# Fitting a minibinder to a Paenibacillus protein

The target is a cyclic nucleotide-binding domain-containing protein from Paenibacillus, possibly one domain of it.

Target sequence: MPKQRQLIEPSDFERMRVFQQPISIFLQGELIGENVIIQSHDEELVLSTIGEWYVKANCQFLSKR

Starting minibinder, 85 residues: MREEVRELIIEILEVIAEAPDPREATRAYRTFQRATAGYREMSPRELLESLRRFFEEFADFMAREAALDEVFERLLEALEEEESQ

Co-folded model of the target and the binder:
């Protein structure tokens, strides 16, 4: 069974955004976002649909599938 | 205002994320996210009030992170300048 997939490339983030798929976000190994839906993203940032800022350089972004 | 404020918010999150205690870092990060969640809809005054509450809640954390204190003060100054207009 495959583990959660890490979002790395812009297309990984765009796929999750377009299909409104939930992601898990970790900071220093701690879960800081569960079932987060991406509203927008760019080179530095992921913005959730509820206005949460996640700086890409400091976080790991994982999809469940 | 928006560009500078955005850059300062990102810088603050980066500094918080590098704090040595992961539990403190994640709590501060999440609280700051909540304080700035309405950034696009908030007036400078509203954002200042939200950030001052963050500062009060995390004063001890801010005191231990010298880089954070400097960046946070720059953000407050930028917002106060915008409000005075």
């Amino acid at each position: 069974m495959p583990k959660q997939r890490q979002l790395i490339e812009p297309s990984d983030f765009e796929r999750m955004r377009v299909f409104q798929q939930p992601i898990s976000i970790f900071l220093q190994g701690e879960l800081i976002g569960e079932n987060v839906i991406i509203q927008s993203h760019d080179e530095e940032l992921v913005l959730s649909t509820i206005g949460e800022w996640y700086v890409k350089a400091n976080c790991q972004f994982l999809s469940k599938r | 205002m928006r560009e500078e404020v955005r850059e300062l918010i990102i810088e603050i999150l980066e500094v918080i994320a590098e704090a040595p205690d992961p539990r403190e870092a994640t709590r501060a990060y999440r609280t700051f996210q909540r304080a700035t969640a309405g950034y696009r809809e908030m007036s400078p005054r509203e954002l200042l009030e939200s950030l001052r509450r963050f500062f009060e809640e995390f004063a001890d954390f801010m005191a231990r992170e010298a880089a954070l204190d400097e960046v946070f003060e720059r953000l407050l100054e930028a917002l106060e300048e915008e409000e005075s207009q």

The site lies mostly on the target's strands. It includes nonpolar and aromatic residues (L27, I32, W53, Y54, V55), an acidic patch (D42, E44), and polar residues nearby (Q28, N58). The binder meets it with helices 1 and 2 and the loop between them.

Every structure and effect on binding described here comes from computation, with nothing measured by experiment. Each design is compared with the parent sequence, meaning the best so far. Residues belong to the binder unless marked as the target's.

## The surface around target W53 and its flanks

What does Y39F do on helix 2?

Prediction: Computed binding goes down. Either ring rests against target W53, but the mutant loses the salt bridges from R6 to target D42 and E44, and L13 leaves target V55. New contacts by Y29 and Q33 apparently do not compensate. The local packing does not explain why removing a hydroxyl has these distant effects.

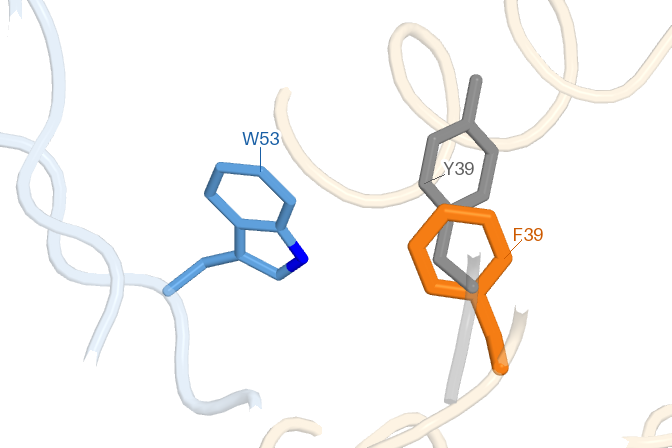
Y39F beside target W53, with the old side chain gray, the new one orange and the target in blue. Each close-up shows one of several predicted models, with close polar atoms joined by dashes; only those that persist from model to model count as bonds in the text.

How does Q33W, on the same helix, fare?

Prediction: Computed binding goes down sharply. Q33 hydrogen-bonds to the backbone of target W53 and lies against target Y54. With tryptophan, the binder cannot be placed reliably. The bulky ring probably fits poorly where a slim amide meets the strand.

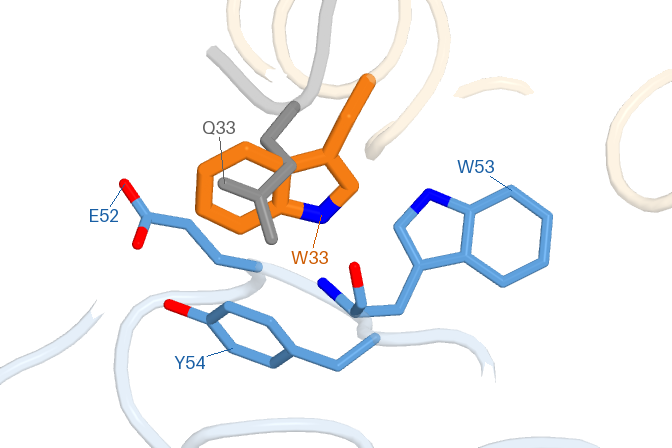
Q33W with target E52, W53 and Y54.

What follows from reversing a helix 2 charge with R40E?

Prediction: The mutation lowers computed binding. R40 only grazes target Q39 and L47, and glutamate makes no lasting contact. Elsewhere, R6 loses its salt bridge to target E44 and L13 parts from target W53, so the effect may be indirect.

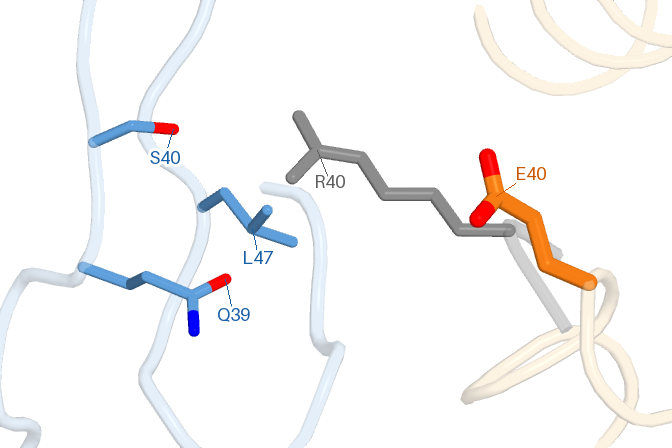
R40E with target Q39, S40 and L47.

What happens when I9Q puts an amide on helix 1?

Prediction: Computed binding falls. Glutamine still touches target W53, but R6 loses its pairing with target E44 and A17 its contact with target L27. A polar side chain is plausibly a poorer partner than isoleucine for the tryptophan ring.

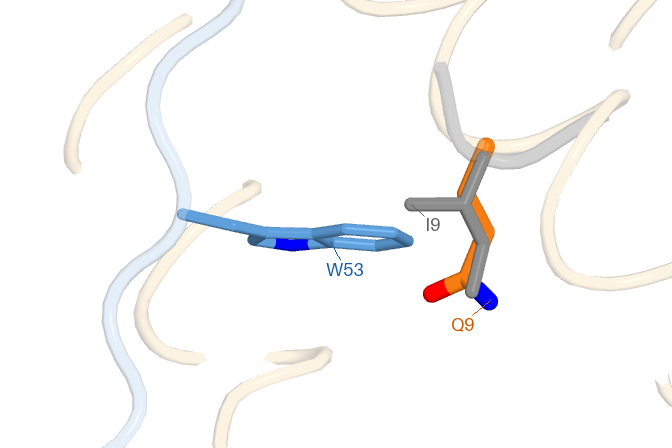
I9Q beside target W53.

How does the interface respond to L13I, one turn along?

Prediction: There is a large drop in computed binding. L13 sits against target W53 and V55, whereas the mutant has no dependable bound arrangement. Isoleucine is the same size but branches closer to the backbone, which suggests a problem of shape.

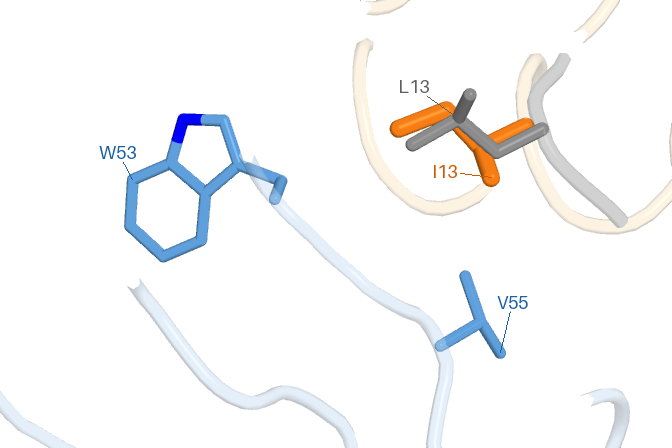
L13I with target W53 and V55.

What is the effect of R30M on helix 2?

Prediction: Computed binding goes down steeply. R30 leans on target I32, and although methionine could in principle do likewise, the modelled complex becomes uncertain. That contact alone does not explain the preference for arginine.

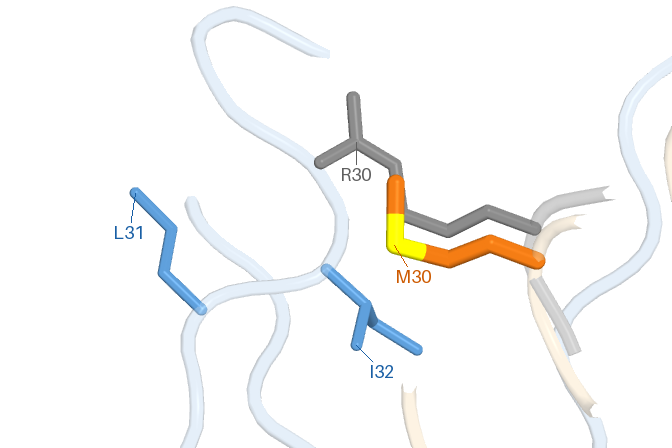
R30M with target L31 and I32.

What does an aromatic ring do in L13F?

Prediction: Computed binding goes up, and this design becomes the parent sequence. F13 keeps leucine's contacts with target W53 and V55, while I10 gains one with target E44. The ring may cover this nonpolar patch more fully while avoiding isoleucine's branch near the backbone.

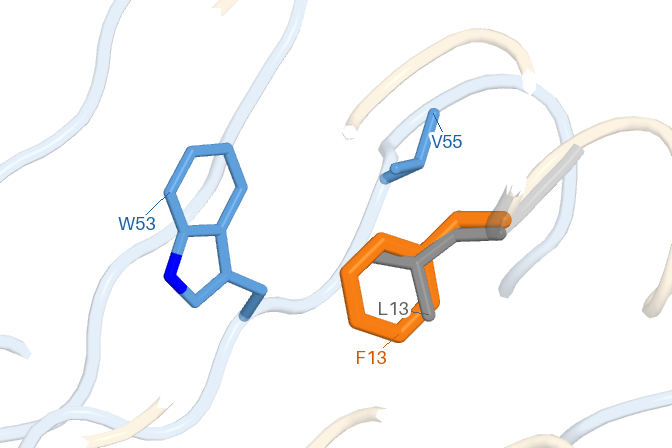
L13F with target W53 and V55.

## From target Q28 across to the acidic patch

With F13 in place, what does A17L do near the end of helix 1?

Prediction: Computed binding falls a long way. A17 lies against target N58 and makes a backbone hydrogen bond with target Q28. Leucine leaves the binder's position unresolved, probably because this close approach has little room for a larger side chain.

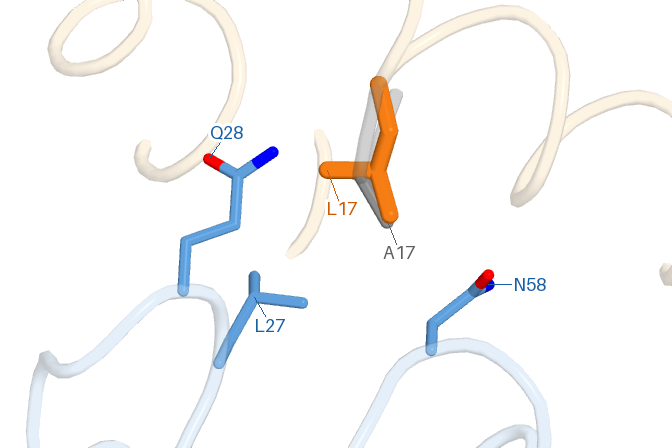
A17L with target L27, Q28 and N58.

What comes of T26V, which swaps a hydroxyl for a methyl on helix 2?

Prediction: Computed binding is about unchanged, and T26 stays. Threonine touches target I32 in the parent sequence, and valine reaches target L27 and E30 as well. Touching more residues does not necessarily improve a design.

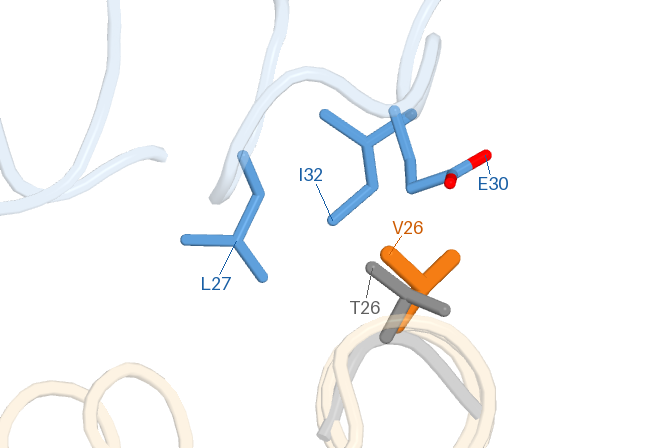
T26V with target L27, E30 and I32.

How does the uncharged replacement R40M perform?

Prediction: Computed binding goes down. In this parent sequence R40 rests on target L47, and methionine keeps no stable hold on the target. Since glutamate also fares worse, arginine's reach or positive charge may be useful at this edge.

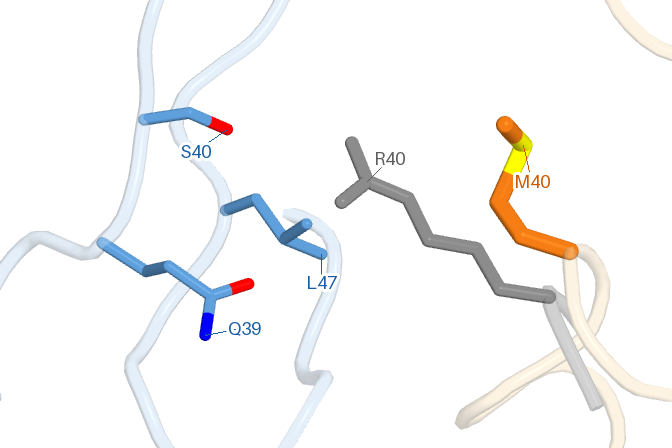
R40M with target Q39, S40 and L47.

What happens when R6E reverses a charge on helix 1?

Prediction: This sends computed binding far down. R6 forms salt bridges with target D42 and E44 and lies along target W53. Glutamate keeps only the tryptophan contact, and I10 separates from target E44. Repulsion from the acidic patch is a likely cause.

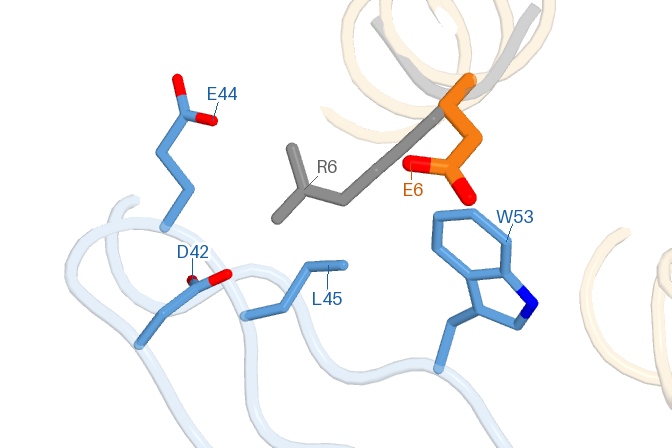
R6E with target D42, E44, L45 and W53.

What does Y29L change in the middle of helix 2?

Prediction: Computed binding drops greatly. Y29 nestles against target L27 and I32 and hydrogen-bonds to the backbone of target V55. No trustworthy complex emerges with leucine, which presumably cannot replace tyrosine's combination of reach, flat surface and hydroxyl.

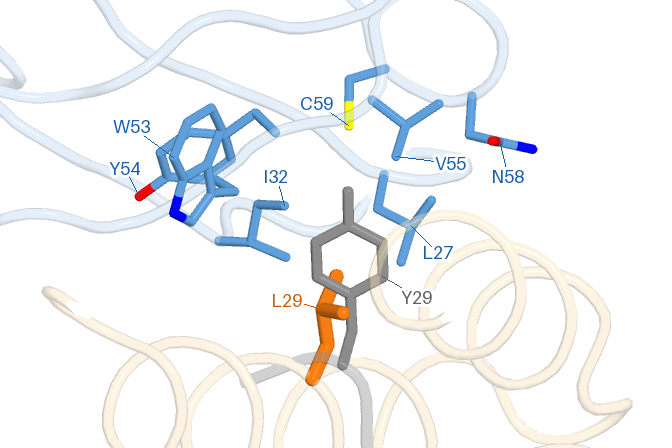
Y29L with target residues including L27, I32, V55 and N58.

How does R6Y compare with the parent sequence?

Prediction: Computed binding holds roughly level, so R6 is retained. Tyrosine gives up the salt bridges but hydrogen-bonds to target D42 and contacts target L45 and W53. I10 shifts from target E44 to target L45. A positive charge therefore seems optional here if the side chain offers a hydrogen bond donor and good packing.

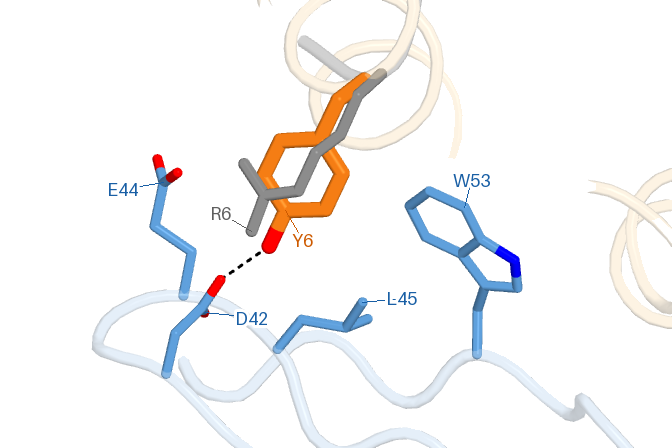
R6Y with target D42, E44, L45 and W53.

## Around target N58

What results from shortening an acidic side chain on helix 1 with E14D?

Prediction: Computed binding goes up substantially, and D14 joins F13 in the parent sequence. E14 lies against target V55, whereas D14 hydrogen-bonds to target N58. Y29 also gains packing and a hydrogen bond with that asparagine. The charge is the same, so the benefit probably comes from a geometry that lets these polar groups meet.

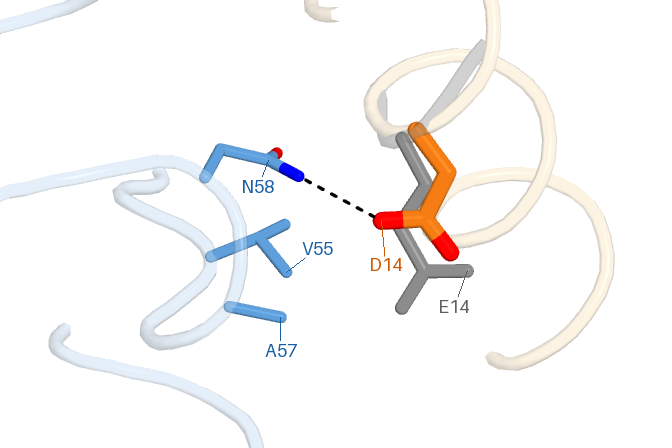
E14D with target V55, A57 and N58.

In this setting, what does Y29H do?

Prediction: Computed binding declines sharply. Histidine still touches target L27 and I32, but loses the hydrogen bond to the backbone of target V55 and all contact with target N58. I10 also trades target W53 for target L45, and Q33 picks up target E52. Together with Y29L, this suggests that nonpolar contact is insufficient without tyrosine's far-reaching hydroxyl.

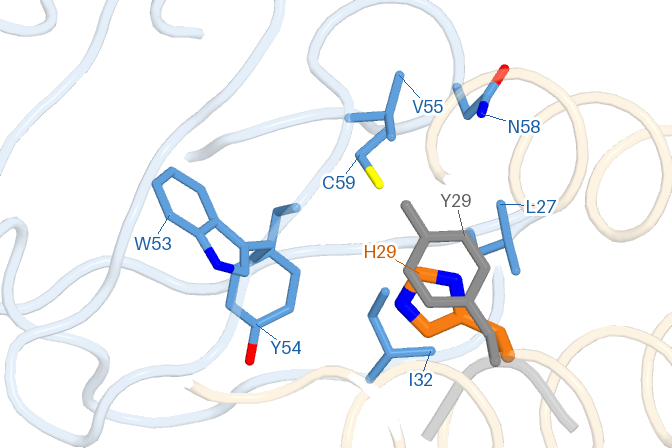
Y29H with target residues including L27, I32, V55 and N58.

What is the outcome of A17P?

Prediction: Computed binding goes down by a wide margin. Alanine contacts target Q28 and N58, while the proline design has no well-defined placement. Proline lacks a backbone NH and may distort the helix end. With A17L, this points to a need for a small residue that suits a helix.

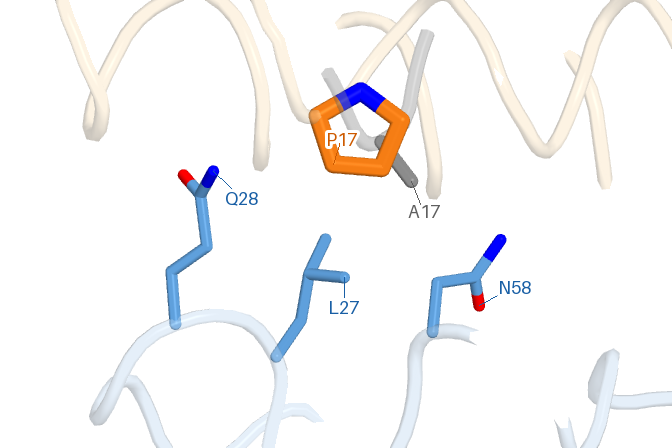
A17P with target L27, Q28 and N58.

## Helix 3 and the outskirts of the interface

What does adding a charge with A59R do?

Prediction: Computed binding stays much the same, and the mutation is not kept. Neither alanine nor arginine at this helix 3 position makes persistent contact with the target, which fits the neutral result.

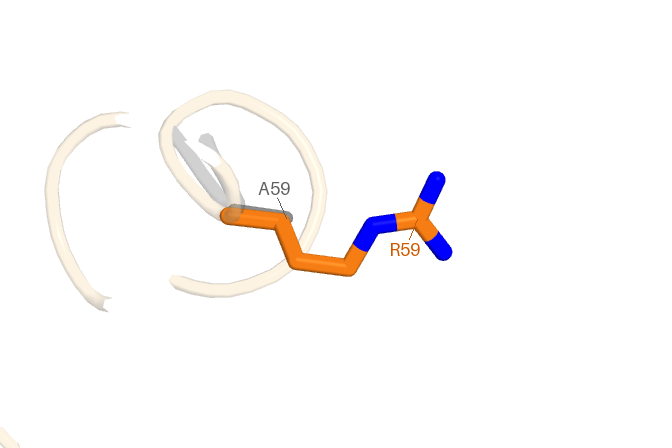
A59R, with no target residue near enough to be drawn.

## The interface as a whole

The best design is L13F+E14D. Its computed binding is far above that of the starting design, and its interface is predicted with confidence.

Final sequence: MREEVRELIIEIFDVIAEAPDPREATRAYRTFQRATAGYREMSPRELLESLRRFFEEFADFMAREAALDEVFERLLEALEEEESQ

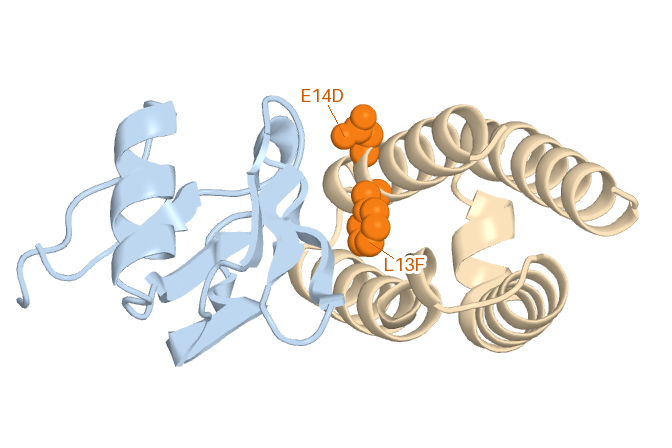
The whole final complex, with the target pale blue, the binder pale orange and the side chains changed by L13F+E14D as orange spheres.

The predictions favor nonpolar cover for target W53 and V55, supplied by I9, I10, F13 and Y39. Position 13 does best with phenylalanine and poorly with isoleucine. Position 9 prefers isoleucine to a polar amide, and position 39 prefers to keep its hydroxyl.

Around that patch, they favor well-placed hydrogen bonds: a short aspartate at 14 for target N58, a tyrosine at 29 that reaches target N58 and the backbone of target V55, and a glutamine at 33 for the backbone of target W53. Position 6 faces the target's acids and accepts a donor that also packs, either arginine or tyrosine. Alanine suits position 17, and arginine is preferred at 30 and 40 for less evident reasons.

The predicted liabilities to avoid are an acid at 6, bulk or proline at 17, a shorter side chain at 29 and a large ring at 33.